Biochemist: The target is a 3D domain-containing protein from the Bacillus cereus group: KEEERVKKIAKAKEEEKAREIAKAKEEEKTREIEKAKEEERAKEVSKNNIQSAKRELTVVATAYTADPSENGTYGGRVLTAMGHDLTANPNMRIIAVDPKVIPLGSKVWVEGYGEAIAGDTGSAIKGNRIDVLMGSKSKAMNWGRQTVKVKIL

The starting binder is a nanobody: QVQLQESGGGLVQAGGSLTLSCAVSGLISSIESTGWFRQAPGKEREFVAAIMGSDGSTYYTDSVKGRFTISRDNAKNTVFLQMNSLKPEDTAVYYCAARVPISDYPPGPHPYYLYWGQGTQVTVSS

Backbone model:
């Protein structure tokens, strides 16, 4: 009678554990599905924005970094013209532009780089010229200097 | 080598106006542009406006367009932010900052906001 009671409790605990494991797996699966849906929605929004771009231009594009070892750290952080913290976010999708050609704050698509914000300027970045932010010197060197299309979204 | 000091902050009623000043001294000829930023409690510092030293072009964040005007004294020693139609959402510490090219530093043709003022509090009451 006591042995039968112990077996019943042990079975109930096993079943509870199994339900908890199944619930955890279902929750993990749900998070993965929701992440995948979010990623797909982001891709579709990007595709639609590119297709409906306001205008297109051709520019010479070089690359730059915000790596403190490459640029120095003078009095704090490396910030874009619009105040983005590149020291904290060296892989941010930001480009430097001539504001007379591409207004600061514009959302753009850059061939070979992707969607970005025109959030920065540079003393040498004038006319149909841009500078794309890269996370490292090696990535910037691999980008090199290229003629690319830019679509203002 | 560049010093910035904000002034003109204070308490103002919603709908009111306030003019911030940024006195600039030191090596002024090195400044590519001057900007205003603001930081509300619990929020990240955000860009408000900038004026380019080369041609006086101005740029504004969307939430202040039409209400705020950045300008520069002809002597080029003082940058102003005229704030009109103030809203409680404009309450923040406002900082001016000078952006300089660092041709005298390790490679990077890019100007940086190297010099910042201490900030001036603007409080907009409803």
């Amino acid at each position: 009678k006591e042995e039968e009671r112990v077996k019943k409790i042990a079975k109930a605990k096993e079943e509870e554990k199994a339900r908890e494991i199944a619930k955890a797996k279902e929750e993990e699966k749900t998070r993965e599905i929701e992440k995948a849906k979010e990623e797909e929605r982001a891709k579709e929004v990007s595709k639609n924005n590119i297709q409906s771009a306001k205008r297109e231009l051709t520019v010479v594009a070089t690359a730059y970094t915000a790596d403190p070892s490459e640029n120095g750290t003078y009095g704090g952080r490396v910030l874009t013209a619009m105040g983005h913290d590149l020291t904290a976010n060296p892989n941010m999708r930001i480009i430097a532009v001539d504001p007379k050609v591409i207004p600061l704050g514009s959302k753009v698509w850059v061939e070979g780089y992707g969607e970005a914000i025109a959030g920065d300027t540079g003393s040498a970045i004038k006319g149909n010229r841009i500078d794309v932010l890269m996370g490292s010197k090696s990535k910037a060197m691999n980008w090199g200097r290229q003629t690319v299309k830019v679509k203002i979204l | 080598q560049v010093q910035l000091q904000e002034s003109g902050g204070g308490l103002v009623q919603a709908g009111g106006s306030l003019t911030l000043s940024c006195a600039v001294s030191g090596l002024i000829s090195s400044i590519e542009s001057t900007g205003w930023f603001r930081q509300a409690p619990g929020k990240e510092r955000e860009f408000v406006a900038a004026i380019m030293g080369s041609d006086g072009s101005t740029y504004y964040t969307d939430s202040v367009k039409g209400r705020f005007t950045i300008s520069r004294d002809n002597a080029k020693n003082t940058v102003f932010l005229q704030m009109n139609s103030l809203k409680p959402e404009d309450t923040a510490v406002y900082y001016c900052a000078a952006r300089v090219p660092i041709s005298d530093y390790p490679p990077g043709p890019h100007p940086y906001y190297l010099y910042w003022g201490q900030g001036t509090q603007v409080t907009v009451s409803s």

Numbering runs sequentially along each chain, without an antibody scheme. What does the site look like?

Structural biologist: It is mostly loops. From the binder's CDR3, Arg99 forms a salt bridge with the target's Asp120, His110 rests on target Tyr64, Tyr113 covers target Leu79 and Ala81, and Ile102 and Leu114 meet target Tyr74. In CDR2, Asp55 pairs with target Lys100 and Tyr59 touches target Leu104. Framework residues Phe37 and Phe47 lie against target Gly83 and Met82, respectively. Every structure here, and every gain, loss or tie, is a computational estimate rather than a measurement.

Biochemist: What does Pro109Ile do in the binder's CDR3?

Structural biologist: The predicted effect is negative. Pro109 has no stable contact with the target, and the mutant cannot be placed reliably, so contacts offer no explanation.

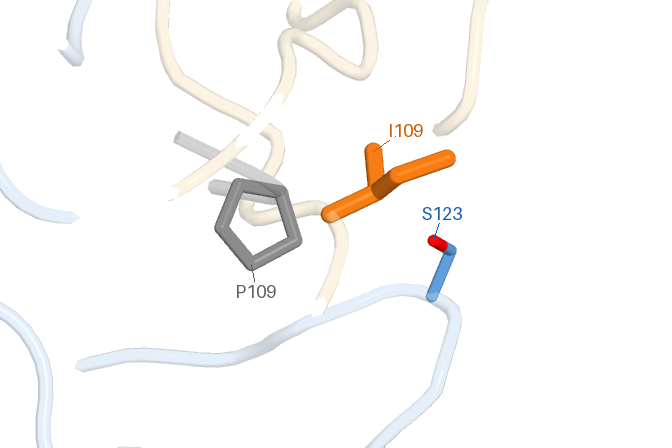
Pro109Ile near the target's Ser123, with the old side chain gray, the new one orange and target residues blue. Only one of the repeated predictions is pictured each time, with dashes for its possible hydrogen bonds; the text goes by what most predictions agree on, which may be fewer bonds.

Biochemist: How about Met52Phe in CDR2, with Ile102Met and His110Arg in CDR3?

Structural biologist: That mutant underperforms in silico. Met52 has no lasting contact to lose, but Ile102 touches target Tyr74, and His110 hydrogen-bonds to target Asp120 and Thr121. The new binding mode is uncertain, and no single mutation can be blamed.

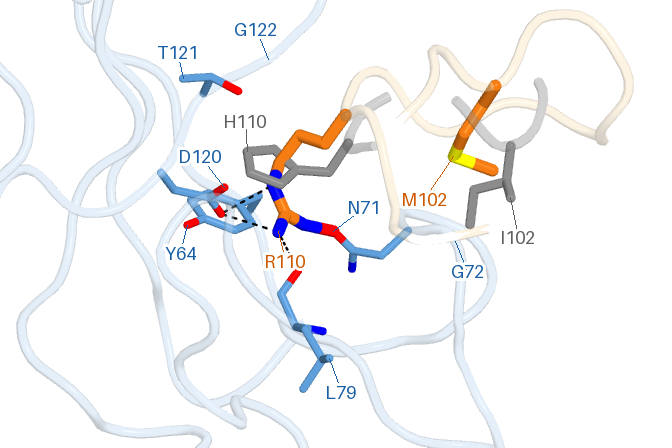
His110Arg and Ile102Met, with target residues including Tyr64, Asn71 and Asp120.

Biochemist: And Ile102Pro with Leu114Trp?

Structural biologist: It is expected to be a weaker binder. Both original CDR3 side chains lean on the target's Tyr74. Proline restricts the backbone and tryptophan needs much more room, so either might disturb that packing, although there is no dependable model to confirm it.

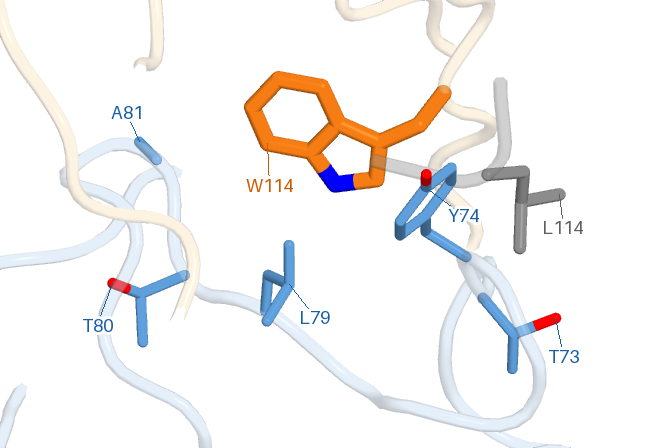
Leu114Trp beside the target's Tyr74 and Leu79.

Biochemist: What about Ile102Met alone?

Structural biologist: The modelled interface deteriorates. Methionine is still hydrophobic, but perhaps the branched, less flexible isoleucine fits target Tyr74 better. That is an inference, since this mutant's position on the target is unresolved.

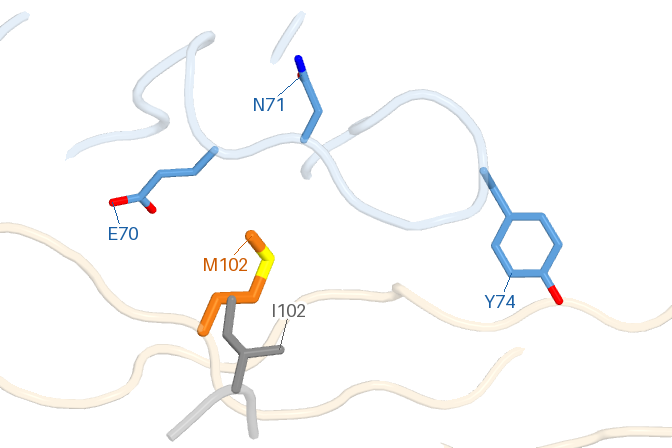
Ile102Met with the target's Glu70, Asn71 and Tyr74.

Biochemist: What happens with Arg99Glu and Gly108Asp, both in CDR3?

Structural biologist: Their predicted effect is negative. Arg99 pairs with target Asp120 and hydrogen-bonds to target Thr121, while Gly108 only brushes target Asn71. No convincing complex emerges, but glutamate would plausibly replace attraction to Asp120 with repulsion. The new aspartate may contribute too.

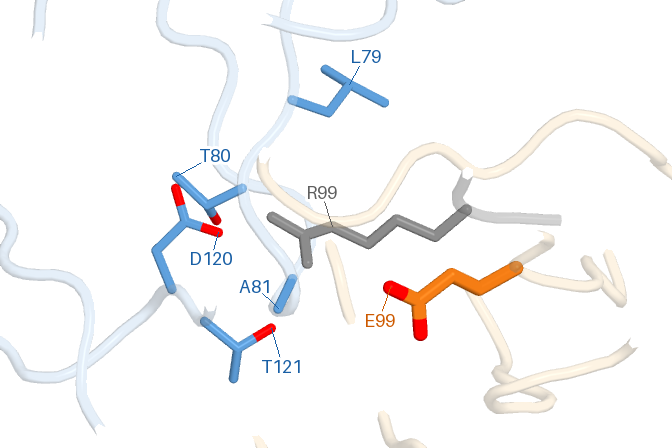
Arg99Glu near the target's Ala81, Asp120 and Thr121.

Biochemist: And Pro109Thr?

Structural biologist: It underperforms the running best, still the starting nanobody, in silico. The proline has no persistent target contact and the threonine mutant has no trustworthy placement, leaving the cause open.

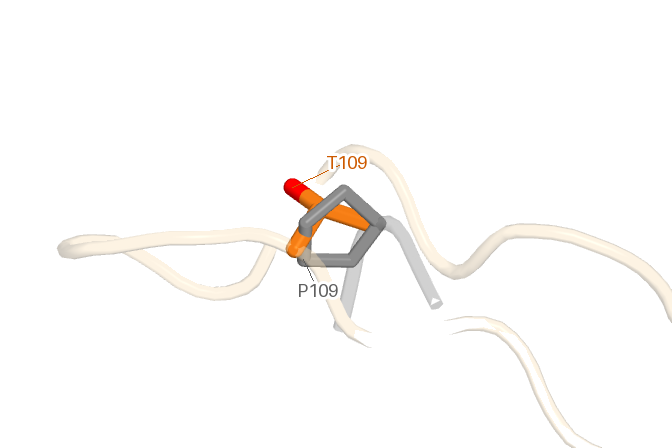
Pro109Thr, with no target residue close enough to be drawn.

Biochemist: Arg99Lys keeps the positive charge. How does it fare?

Structural biologist: We expect a weaker binder. Arginine's broad guanidinium group can engage target Asp120 and Thr121 together, which lysine's single amino group may struggle to do. The mutant's geometry is uncertain, but charge alone seems insufficient.

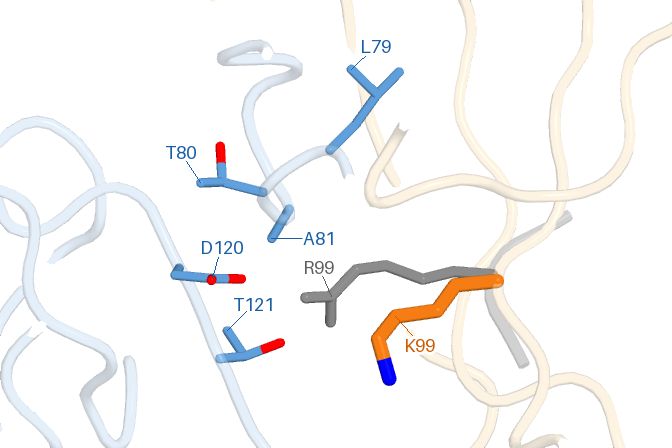
Arg99Lys laid onto the earlier design's pose, near the target's Asp120 and Thr121.

Biochemist: What about Pro107Asp in CDR3?

Structural biologist: The predicted effect is about neutral, so the running best stays. Pro107 only grazes target Glu70 and Asn71, so there may be little to lose. Where the aspartate would sit is unclear.

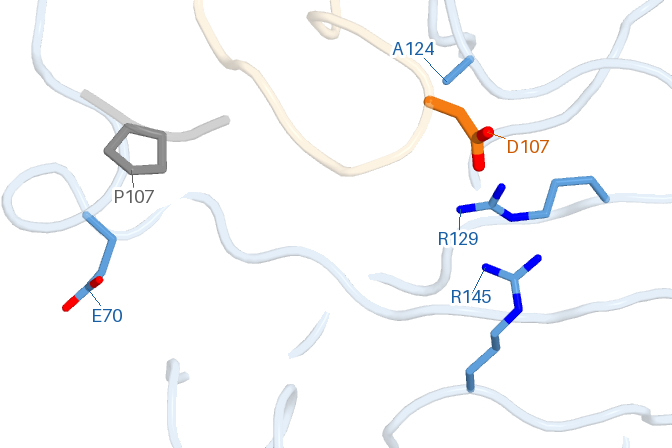
Pro107Asp laid onto the earlier design's pose, with the target's Glu70, Arg129 and Arg145.

Biochemist: And Pro107Lys, Tyr112Trp and Tyr113Met together?

Structural biologist: Here the modelled interface deteriorates. Beyond the marginal proline, this replaces CDR3's Tyr112, which hydrogen-bonds to target Asn71, and Tyr113, which covers target Leu79 and Ala81. Both tyrosines also lose their hydroxyls, which could matter, but without a credible complex the cause remains speculative.

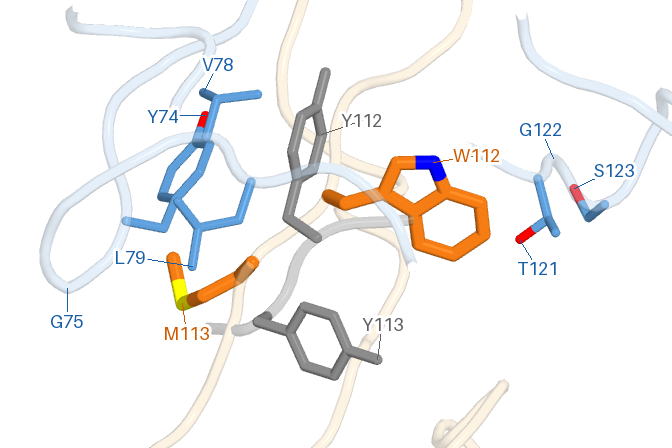
Tyr112Trp and Tyr113Met laid onto the earlier design's pose, near the target's Tyr74, Val78 and Leu79.

Biochemist: How do Pro107Met, Pro109Ala and Leu114Phe do?

Structural biologist: The combination underperforms in silico and finds no well-defined position. Of the original residues, only Leu114 has a firm contact, with target Tyr74. Removing both prolines might also loosen CDR3, but these effects can't be separated.

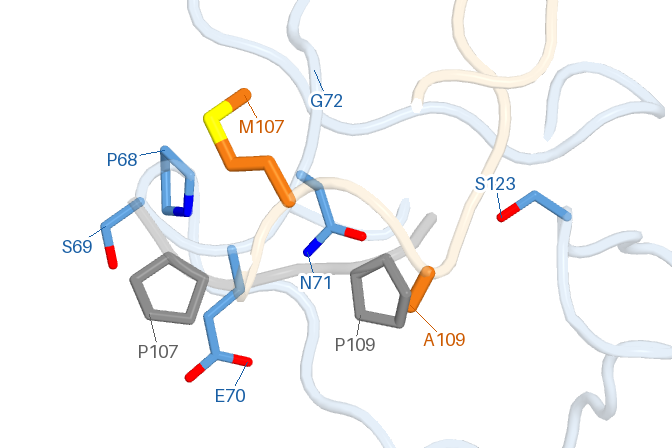
Pro109Ala and Pro107Met, with target residues including Glu70, Asn71 and Ser123.

Biochemist: What about Ser54Asp in CDR2, with Pro109Thr and Tyr113Trp?

Structural biologist: This is expected to be a stronger binder, and it becomes the running best. Ser54 and Pro109 had no stable contacts. Now Asp54 forms a salt bridge with target Lys100, and Thr109 makes a backbone hydrogen bond to target Ser123. Trp113 keeps the tyrosine's contacts with target Leu79 and Ala81 and adds a hydrogen bond to the backbone of target Thr80.

Biochemist: Yet Pro109Thr alone underperformed in silico.

Structural biologist: Its effect may depend on context, or the other mutations may outweigh it. The whole binder also shifts: its Tyr112 trades target Val78 for Gly72, and its Trp116 replaces Leu114 against target Tyr74. No single mutation earns the credit.

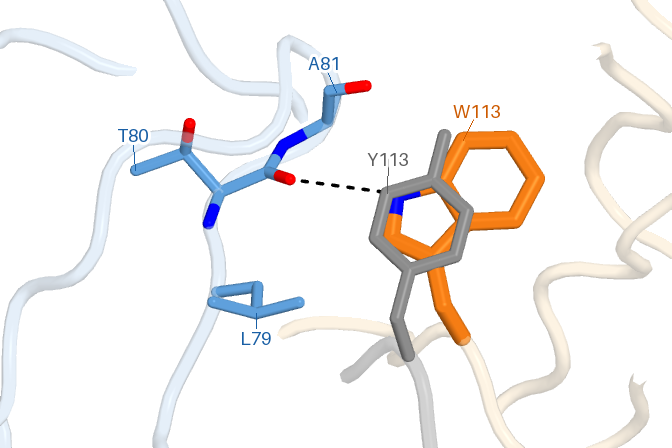
Tyr113Trp beside the target's Leu79, Thr80 and Ala81.

Biochemist: On that background, what do Met52Phe and His110Arg do?

Structural biologist: The modelled interface improves greatly, and both are carried forward. Where Met52 had no lasting partner, Phe52 settles against target Pro99 and Leu104, a nonpolar patch suited to an aromatic ring. Arg110 stays on target Tyr64. It gives up histidine's hydrogen bonds to target Glu70, Asp120 and Thr121, but bonds to target Asn71 and turns a hydrogen bond with target Asp131 into a salt bridge. The pair's earlier poor showing may reflect the accompanying Ile102Met or the different background.

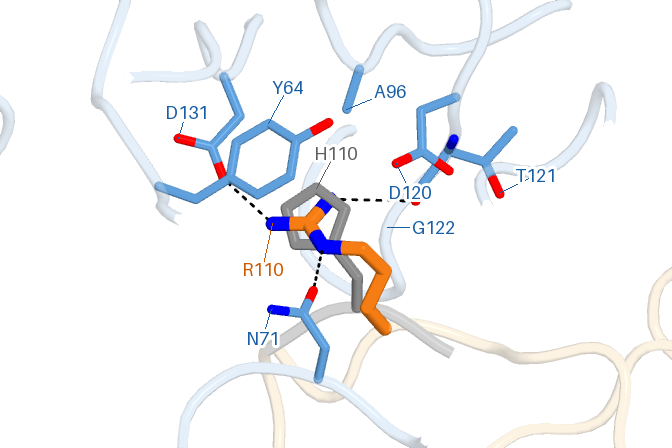
His110Arg among target residues including Tyr64, Asn71, Asp120 and Asp131.

Biochemist: And Pro107Tyr?

Structural biologist: It outperforms in silico and becomes the running best. The proline had no steady partner here, whereas tyrosine lies against target Ser69 and Glu70 and hydrogen-bonds to the Ser69 backbone. Its long, polar-tipped ring probably bridges a gap. Elsewhere, the binder's Asp104 and Tyr112 gain hydrogen bonds to the backbone of target Gly72, and its Ile102 takes over from Trp116 against target Tyr74.

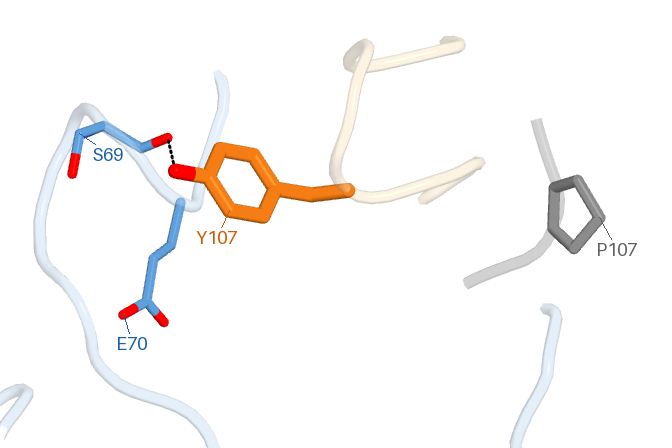
Pro107Tyr by the target's Ser69 and Glu70, with the old binder laid onto the new pose.

Biochemist: What comes of Ile102Met with Tyr105Gly in CDR3?

Structural biologist: The predicted effect is strongly negative. Met102 leaves target Tyr74 and merely skims target Asn71 and Gly72. Position 105 has no stable contact either way, though glycine could make the loop floppier. The binder's Asp104 loses its bond to target Gly72, and new contacts, such as binder Arg45 with target Tyr74, apparently don't compensate.

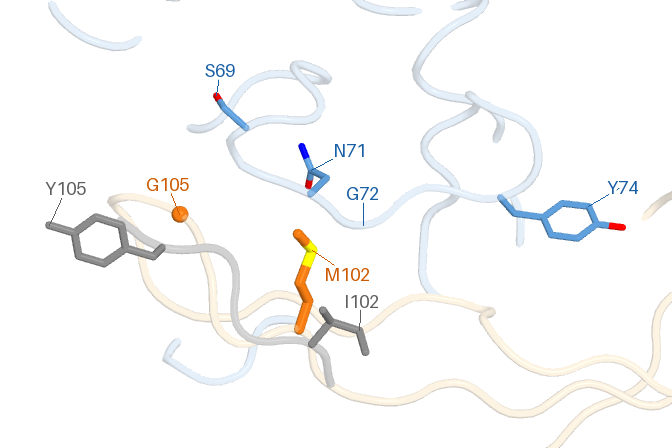
Ile102Met and Tyr105Gly, with the target's Ser69, Asn71, Gly72 and Tyr74.

Biochemist: How about Glu32Asp in CDR1 with Thr109Asp?

Structural biologist: That is expected to be a much weaker binder. Glu32 hydrogen-bonds to target Thr121, which a shorter aspartate might not reach. Thr109 nestles against target Ser123, where a charge may be unwelcome. Both ideas are tentative, as the mutant has no reliable placement.

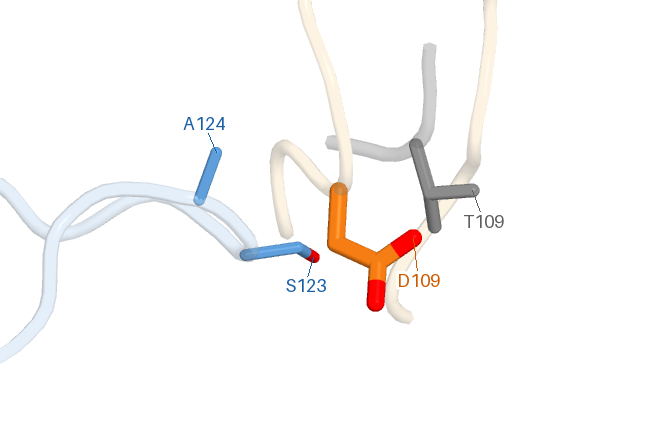
Thr109Asp laid onto the earlier design's pose, beside the target's Ser123 and Ala124.

Biochemist: And Phe52Trp and Tyr59Val in CDR2, plus Arg99Trp?

Structural biologist: The modelled interface deteriorates sharply, leaving no clear binding mode. Phe52 and Tyr59 both contact target Leu104; tryptophan might crowd that patch and valine fall short of it. Trp99 cannot form arginine's salt bridge with target Asp120. Any of these could be responsible.

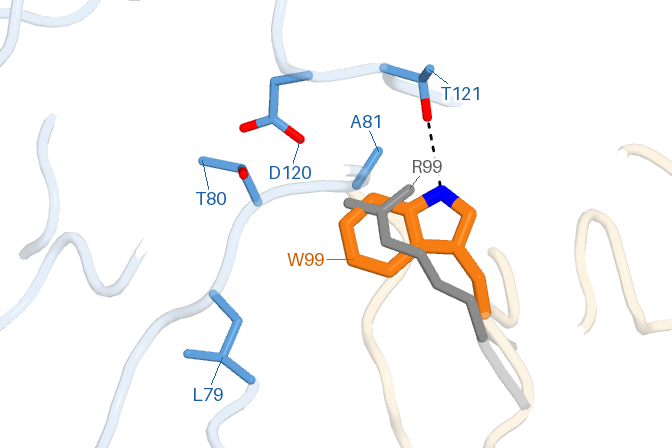
Arg99Trp near the target's Ala81, Asp120 and Thr121.

Biochemist: What about Tyr59Phe with Tyr107Asn?

Structural biologist: This mutant underperforms by a wide margin in silico. Lacking the hydroxyl, Phe59 keeps target Leu104 but loses the hydrogen bond to the target's Ala81 backbone and the packing on Ala81 and Met82. Asn107 bonds to the backbone of target Glu70 but loses Ser69. Each tyrosine seems to supply both reach and a well-placed bond, though their shares are unknown.

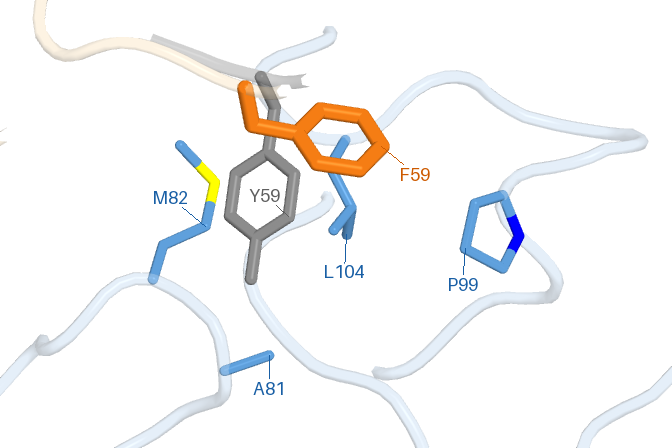
Tyr59Phe with the target's Ala81, Met82, Pro99 and Leu104.

Biochemist: And Tyr107Gly, Thr109Pro and Trp113Lys?

Structural biologist: The predicted effect is heavily negative. Glycine has no side chain to lay against target Ser69 and Glu70, proline lacks a backbone NH to offer target Ser123, and lysine brings charge to the nonpolar target Leu79 and Ala81. These are chemical inferences, because the complex is poorly defined.

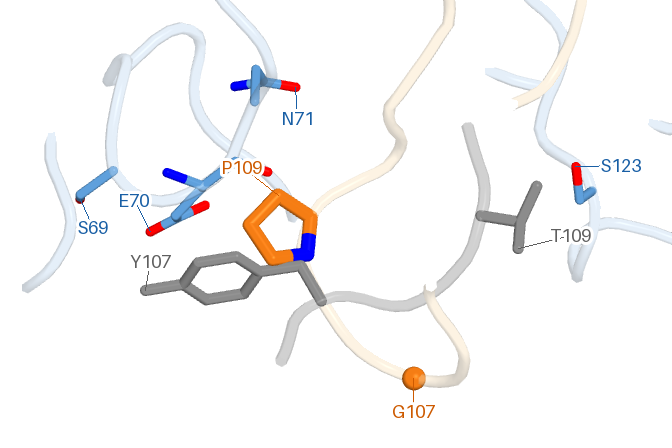
Tyr107Gly and Thr109Pro laid onto the earlier design's pose, near the target's Ser69, Glu70 and Ser123.

Biochemist: Which design is best overall?

Structural biologist: The one carrying Met52Phe, Ser54Asp, Pro107Tyr, Pro109Thr, His110Arg and Tyr113Trp. It is expected to be a much stronger binder than the start, though its interface is predicted with only moderate confidence. Its sequence is: QVQLQESGGGLVQAGGSLTLSCAVSGLISSIESTGWFRQAPGKEREFVAAIFGDDGSTYYTDSVKGRFTISRDNAKNTVFLQMNSLKPEDTAVYYCAARVPISDYPYGTRPYWLYWGQGTQVTVSS

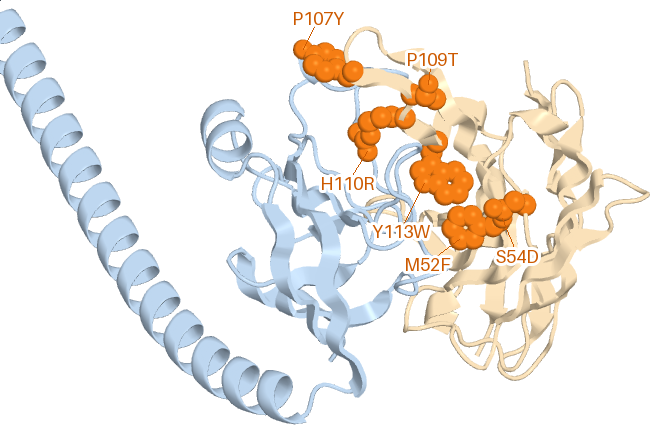
The whole final complex, with the target pale blue, the binder pale orange and side chains that differ from the start as orange spheres.

Biochemist: So what does this target want from a binder?

Structural biologist: The predictions favor complementary charges: arginine at binder positions 99 and 110, both pairing with target Asp120 in the final model, and aspartate at 54 and 55 facing target Lys100. They favor Phe52 on target Pro99 and Leu104, and Ile102 against target Tyr74. They also favor aromatics that both pack and hydrogen-bond to the target's backbone: Tyr59 at Ala81, Tyr107 at Ser69, Tyr112 at Gly72, and Trp113 at Thr80 and Ala81. Thr109 fits target Ser123, but is favored only alongside other mutations.

The predictions argue against even conservative replacement of the binder's Arg99 or Ile102. Less certainly, because those mutations came in groups, they disfavor shortening Glu32, removing the hydroxyl of Tyr59, shrinking Tyr107, or putting charge at binder positions 109 and 113.